Shaping a nanobody to fit a Mesorhizobium RNA-binding protein

A tryptophan, the only one in the target sequence, sits in a loop at an otherwise largely helical site on an RNA-binding protein from Mesorhizobium. The binder is a nanobody of 123 residues, with binding loops called CDR1, CDR2 and CDR3. All structures and binding effects here are computed and would need experiments to confirm them.

Target sequence, possibly one domain of the protein: MSLSRCRGVYWPADLNMLQRVFERLCTERRLAKKDRDQRDRLAMEVFQVFDDGTKDEAELLRAISKRRQA

Starting nanobody: EVKLVESGGGLVQPGGSLRLSCAASGGPHRYYAMGWYRQTPGKQRDLVADITATGSTNYGDSVKGRFTISRDNTKNTVYLQMNSLKPEDTAVYYCARGLGFGLSGDPDDVDYWGQGTQVTVSS

Modelled complex:
């Protein structure tokens, strides 16, 4: 029985880590609850960067923090 | 543009069952926690159930064992299966989408609410 990550499938521990990354980046970018479009784009970016192969929490933070937001 | 549309409410006799649906559109809802609250006249909205993107669930004490929340991310739909219904389950049921990927059951964690669907349990 092997457990491996698949694109579009998230383990519970992965989701907890992605939540932490998302919330920290919202804080760093000063995104309030009302900034819904920006929060949605960030949420999608967090999942996209993870799906593209960056699986470590610190590496996700660094990769997405260096991406400039539109 | 974000819409949460509840359906499946109605009148049912005690001991009966209903299944509520919440169709979510206009956003990347599959990543966010979803849930159901209910409200009776003169009272605050109370948590009924919530579910995360990974399927982890939480239930209000009065509905544990009788209600089951589930989600289908391919349809962006959240369901509440309500079994062994009692007159005290009579309420307006609201679909809710969270601000993040998990919920604590706190209504302040909710970003979007549906319009509500009436559930009436009466003979």
């Amino acid at each position: 029985m092997s457990l491996s990550r698949c694109r579009g499938v998230y383990w519970p521990a992965d989701l907890n880590m992605l939540q932490r990354v998302f919330e920290r980046l919202c804080t760093e970018r000063r995104l309030a609850k009302k900034d819904r479009d920006q929060r949605d784009r960030l949420a999608m970016e967090v999942f996209q960067v993870f799906d593209d192969g960056t699986k470590d929490e610190a590496e996700l933070l660094r990769a997405i923090s260096k991406r400039r937001q539109a | 543009e974000v819409k949460l549309v509840e359906s499946g409410g109605g009148l049912v006799q005690p001991g009966g069952s209903l299944r509520l649906s919440c169709a979510a559109s206009g956003g990347p809802h599959r990543y966010y926690a979803m849930g159901w609250y209910r409200q009776t006249p003169g009272k605050q909205r109370d948590l009924v159930a919530d579910i995360t993107a990974t399927g982890s669930t939480n239930y209000g004490d009065s509905v544990k064992g009788r209600f089951t929340i589930s989600r289908d991310n391919t349809k962006n739909t959240v369901y509440l299966q309500m079994n062994s219904l009692k007159p005290e389950d009579t309420a307006v049921y609201y679909c809710a989408r969270g601000l993040g990927f998990g919920l604590s059951g706190d209504p302040d964690d909710v970003d979007y609410w549906g319009q509500g669907t009436q559930v009436t349990v009466s003979s």

Residues are numbered sequentially along each chain, with no antibody numbering scheme. Each variant is made from, and compared with, the best design so far, called the reference.

Variant 1. Problem: Would A53→V/F101→N be a step backward for this binder? Solution: Yes, predicted binding worsens greatly. In the reference, A53 in CDR2 rests against target L15. F101 in CDR3 nestles among target L15, L18, Q19, F22, A43 and F47, with a backbone hydrogen bond to Q19. The variant cannot be placed reliably on the target. A small polar amide seems a poor substitute for a ring in this mostly hydrophobic pocket, though the bulkier valine may also contribute.

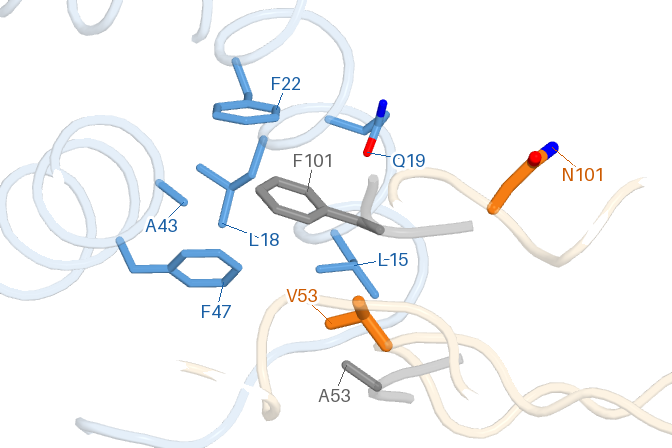
A53→V/F101→N laid onto the reference pose near target L15, F22 and F47, with old side chains gray, new ones orange and target residues blue. Throughout, dashed lines are the polar contacts of just the one model drawn; the text goes by what most predictions agree on, which may be fewer bonds.

Variant 2. Problem: Does D111→Q confer improved recognition of the target? Solution: No, predicted recognition worsens. D111 in CDR3 lies against target R36, forming a salt bridge and a backbone hydrogen bond. With glutamine, no dependable binding arrangement emerges. An amide can form hydrogen bonds but has no charge to pair with arginine, which probably explains the loss.

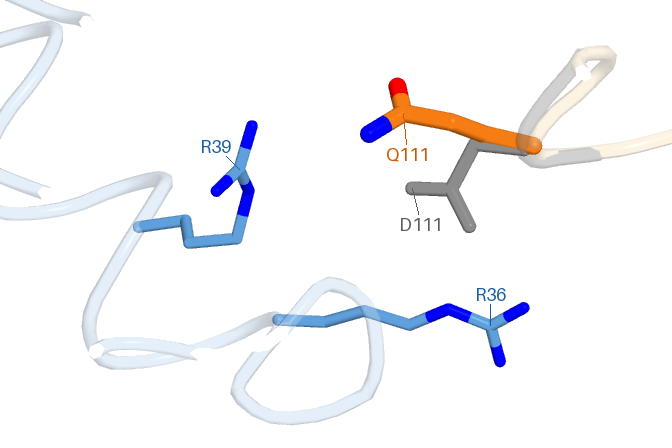
D111→Q laid onto the reference pose beside target R36 and R39.

Variant 3. Problem: Is Y32→A/R97→E likely to make the binder stickier toward the target? Solution: No, it is predicted to be far less sticky. Y32 in CDR1 hydrogen-bonds to target D40 and packs against A43, while R97 in CDR3 only grazes D40. The variant's position is uncertain. Alanine removes the bonding hydroxyl and glutamate would put a negative charge near the target's aspartate, so either could be responsible.

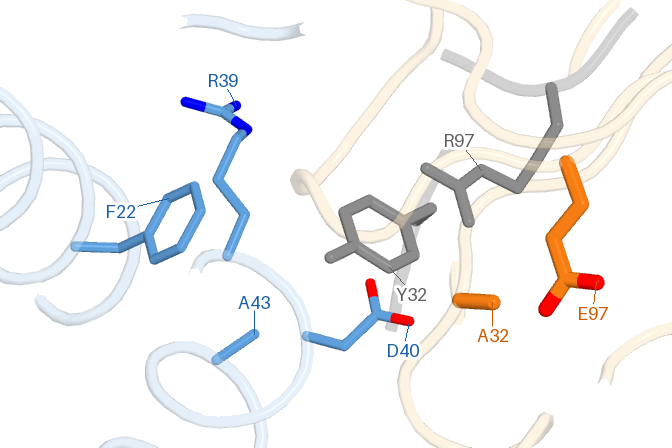
Y32→A/R97→E with target F22, R39, D40 and A43.

Variant 4. Problem: Would P28→V/Y31→L set this binder back? Solution: Yes, modelled binding worsens. Both positions are in CDR1, where P28 leans on target D40 and M44, and Y31 meets target F47. The variant yields no trustworthy complex. Losing proline may loosen the loop, and losing tyrosine removes an aromatic partner for F47, but this pair cannot separate the two effects.

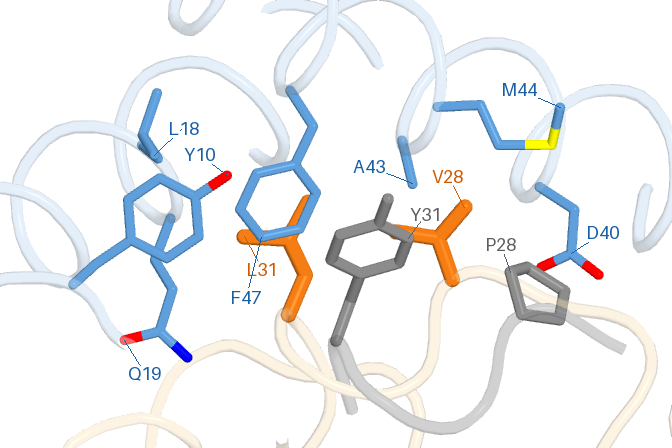
P28→V/Y31→L near target D40, M44 and F47.

Variant 5. Problem: Does Y31→F/Y32→R improve recognition of the target? Solution: No, computed recognition worsens sharply. The reference's two tyrosines cover target F47, D40 and A43, whereas the variant finds no convincing fit. Phenylalanine keeps a ring at 31, so suspicion falls more on the arginine, although neither is tested alone. Offering a positive charge near target D40 is apparently not enough.

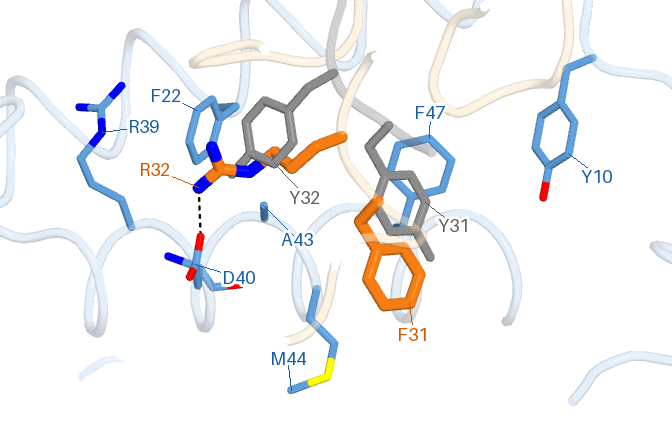
Y31→F/Y32→R near target D40, A43 and F47.

Variant 6. Problem: Is Y31→V/L99→Q likely to make the binder stickier? Solution: No, predicted binding is about unchanged, and the reference stays. Valine at 31 still touches target F47, and glutamine at 99 in CDR3 lies against target K33 as leucine does. The backbone hydrogen bond from 99 to target R39 disappears, as does binder D111's packing against target R36. In this combination, those losses appear tolerable.

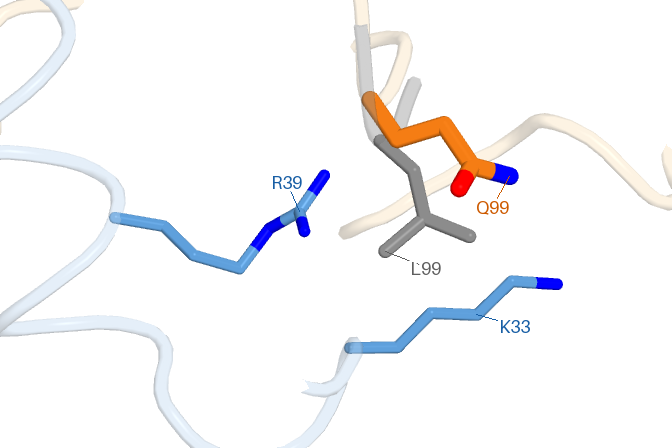
The L99→Q replacement beside target K33 and R39.

Variant 7. Problem: Would F101→L be a step backward? Solution: Yes, a large one in predicted binding. The binder's phenylalanine reaches from target L15 and L18 across to A43 and F47, and with leucine there is no reliable placement. Leucine is hydrophobic too, so the pocket seems to need the size or flat shape of the ring as well.

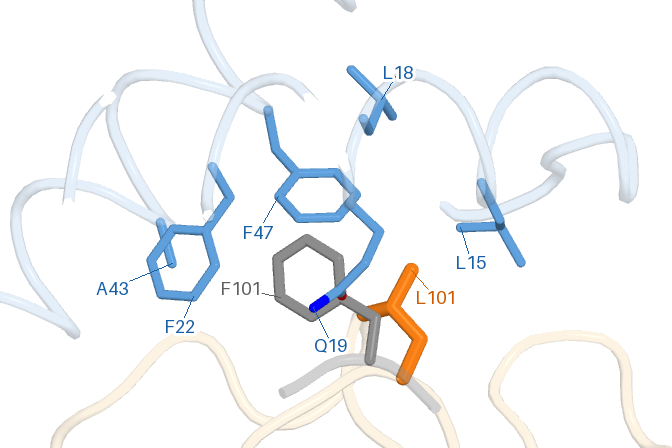
F101→L among target L15, L18, Q19, F22, A43 and F47.

Variant 8. Problem: Does A53→W confer better recognition of the target? Solution: No, recognition is predicted to be far worse. The binder's alanine meets target L15 with a single methyl group, and the tryptophan variant has no well-defined bound position. A plausible reading is that this close approach leaves no room for a double ring.

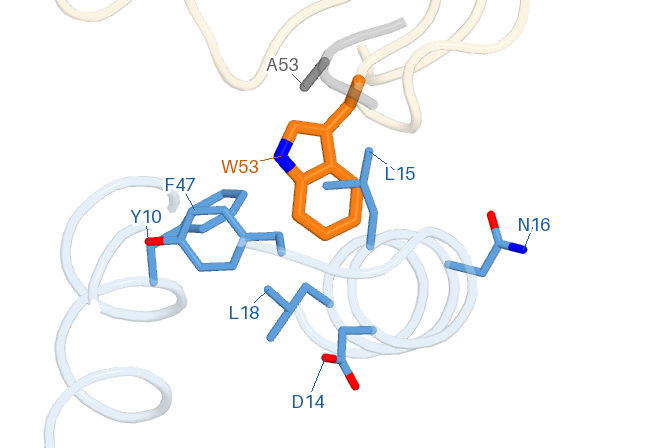
A53→W laid onto the reference pose near target Y10, L15 and L18.

Variant 9. Problem: Is F101→M likely to make the binder cling more tightly? Solution: No, its expected grip is much weaker. The ring's extensive contacts, including those with target F22 and F47, give way to an uncertain complex. Methionine is nonpolar and fairly large, but its flexible chain probably cannot stand in for a rigid aromatic face.

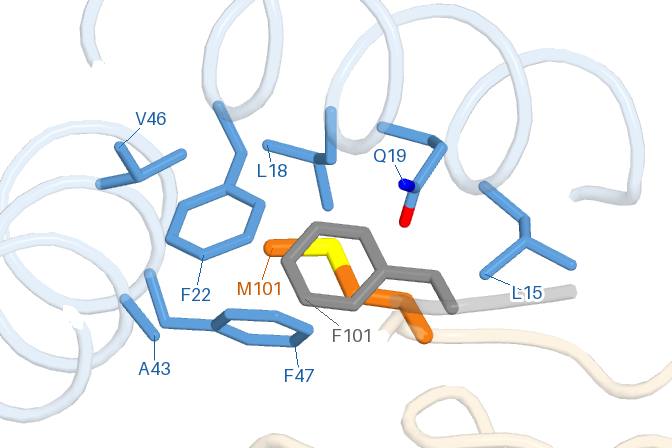
F101→M among target L18, F22, A43, V46 and F47.

Variant 10. Problem: Would Y31→L on its own be a step backward? Solution: Yes, computed binding worsens. Leucine keeps the contact with target F47 and adds one with A43, but the nanobody shifts and its D111 no longer packs against target R36. Variant 6 loses that packing and the tyrosine ring without an overall penalty, so leucine's particular shape and the shift it brings may matter more.

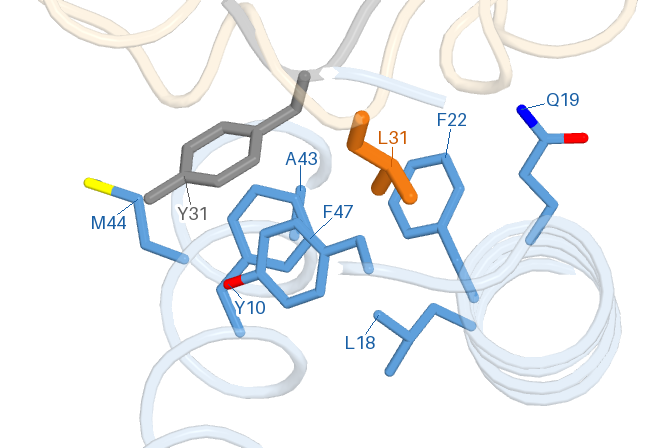
Y31→L near target A43, M44 and F47.

Variant 11. Problem: Does G100→T confer improved recognition of the target? Solution: Yes, predicted recognition improves greatly, and this variant becomes the reference. Glycine at 100 in CDR3 only brushes target Q19, and threonine just skims Q19 and E23. Binder F101 meanwhile loses its backbone hydrogen bond to Q19. These contacts do not explain the gain, though a branched residue might steady the loop.

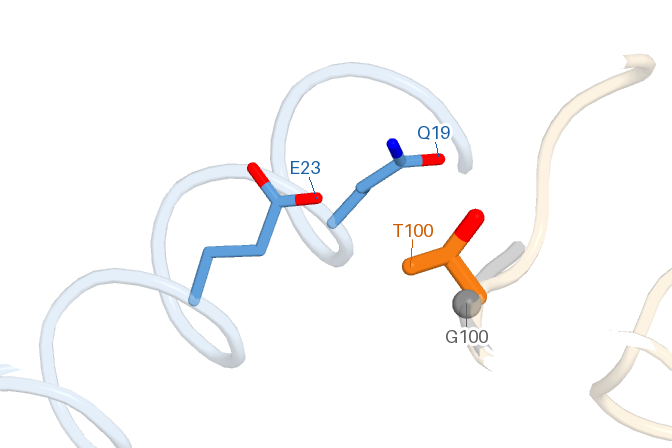
G100→T beside target Q19 and E23.

Variant 12. Problem: Is T54→S likely to make the binder stickier toward the target? Solution: Yes, it is predicted to be stickier, and S54 joins T100 in the reference. Threonine at this CDR2 position touches target Y10, P12 and L15, whereas serine touches the tryptophan W11, P12 and L15. Binder F101 regains its backbone hydrogen bond to target Q19 and gives up its contact with L15. Shedding a methyl group may let CDR2 settle more comfortably against the target's loop.

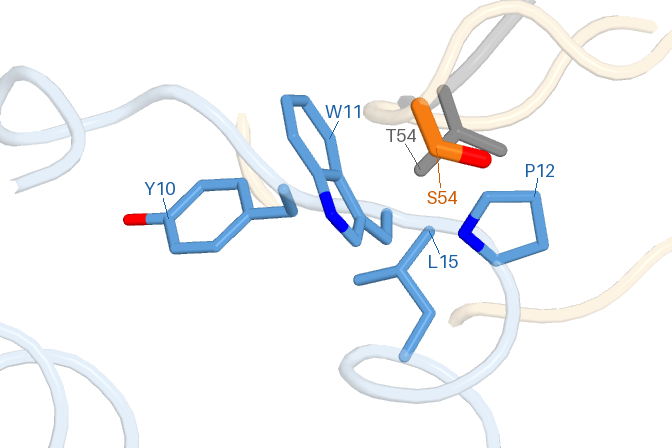
T54→S with target Y10, W11, P12 and L15.

Variant 13. Problem: Would F101→N set the binder back? Solution: Yes, modelled binding worsens. Asparagine touches target L15, N16 and Q19 and hydrogen-bonds to N16, but abandons L18, F22, A43 and F47. Elsewhere, binder L99 and T100 gain contacts with target Q19, binder Y32 loses target A43, and binder S54 trades target P12 and L15 for Y10. The new contacts seem to compensate only partly for the vacated pocket.

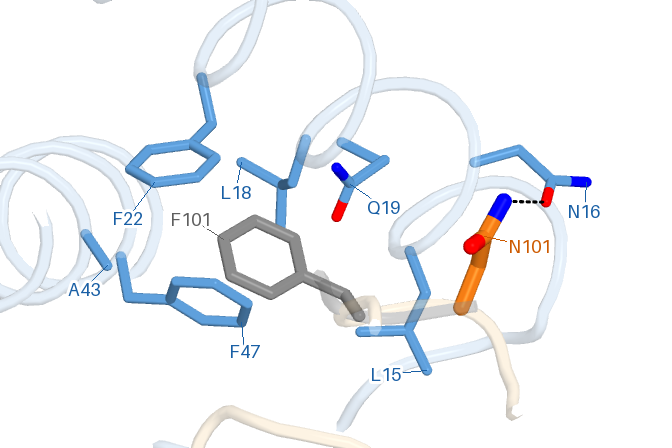
F101→N near target L15, N16, Q19, F22 and F47.

Variant 14. Problem: Does F101→V improve recognition of the target? Solution: No, predicted recognition falls steeply. Valine still reaches target Q19 and F47, but loses L18, F22, A43 and the backbone hydrogen bond to Q19. Binder S54 also parts from target W11. Valine appears too short to fill the pocket, and its side chain cannot offer a hydrogen bond as asparagine does.

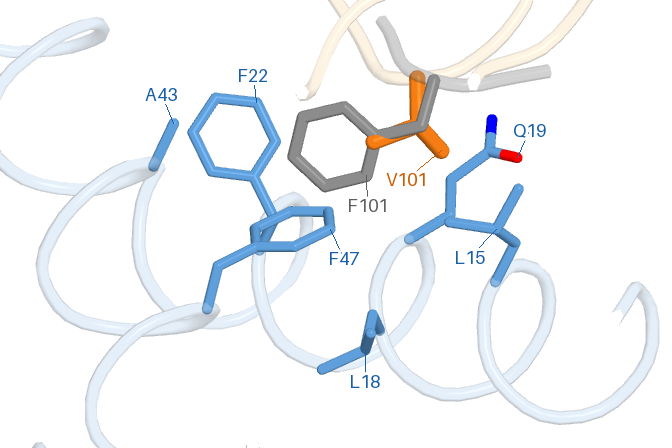
F101→V among target L18, Q19, F22, A43 and F47.

Variant 15. Problem: Is L99→G likely to make the binder stickier? Solution: No, computed binding is about the same, so the reference keeps L99. Leucine rests against target K33 and makes a backbone hydrogen bond to R39, while glycine has only glancing contact with target F22 and R39. Together with variant 6, this suggests that the leucine's contacts add little overall.

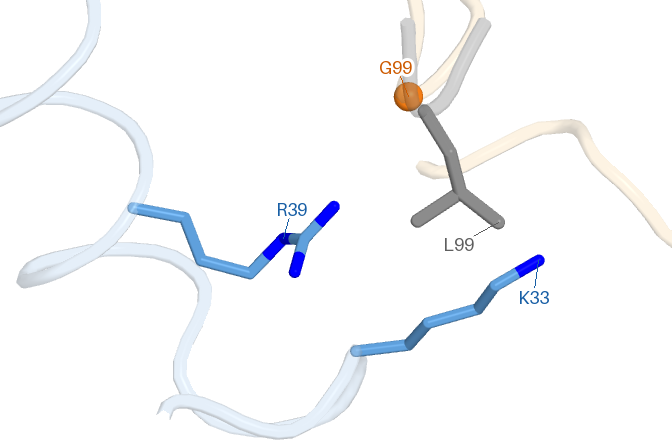
L99→G beside target K33 and R39.

Variant 16. Problem: Would T100→G/G102→L be a step backward for this binder? Solution: No, it is a predicted step forward, and both replacements are kept. In the reference, T100 now packs against target Q19, which G102 hardly reaches. Afterward, G100 only grazes Q19, while L102 in CDR3 lies across target L15, N16 and Q19. Leucine's broader cover of this helix plausibly outweighs the loss of threonine, but no variant isolates its effect.

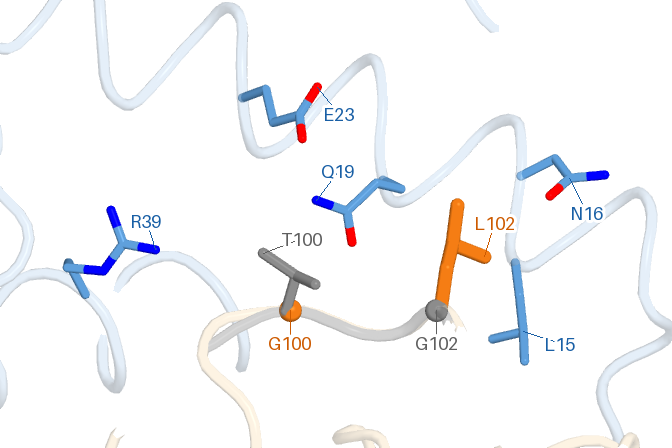
T100→G/G102→L near target L15, N16, Q19 and E23.

Variant 16 is the best design overall, with a confidently modelled interface and far better predicted binding than the start. Because position 100 returns to glycine, it differs from the start only by T54→S/G102→L.

Final nanobody: EVKLVESGGGLVQPGGSLRLSCAASGGPHRYYAMGWYRQTPGKQRDLVADITASGSTNYGDSVKGRFTISRDNTKNTVYLQMNSLKPEDTAVYYCARGLGFLLSGDPDDVDYWGQGTQVTVSS

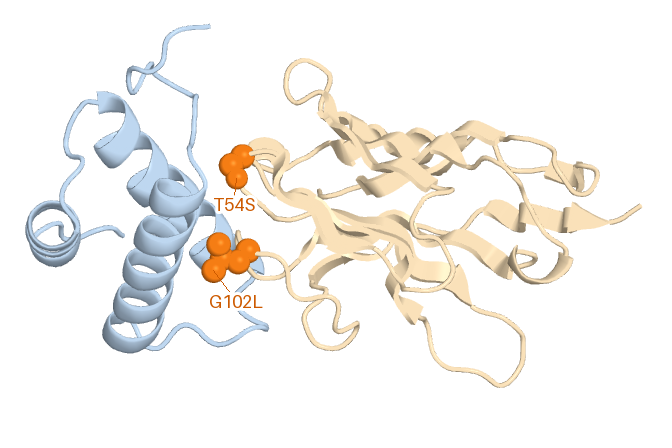
The whole final complex, with the target pale blue, the binder pale orange and the side chains changed by T54→S/G102→L as orange spheres.

What does this target want from a binder? Above all, the predictions favor phenylalanine at binder position 101, seated among target L18, Q19, F22, A43 and F47. Beside it, they favor threonine at 100 with glycine at 102 or, better still, glycine at 100 with leucine at 102. In CDR2 they favor small side chains, with alanine at 53 against target L15 and serine at 54 against target W11 and P12.

On the charged part of the site, the predictions favor aspartate at binder position 111, paired with target R36. The best model also keeps binder Y32 hydrogen-bonded to target D40, binder R97 in a salt bridge with the same aspartate, and binder P28 against target D40 and M44, although these three are changed only in double replacements. Binder Y31 suits target M44 and F47, while position 99 is comparatively forgiving.

The predictions argue against leucine, methionine, valine or asparagine at 101, great bulk at 53, leucine at 31, a neutral amide at 111, and combinations that remove the tyrosine at 32.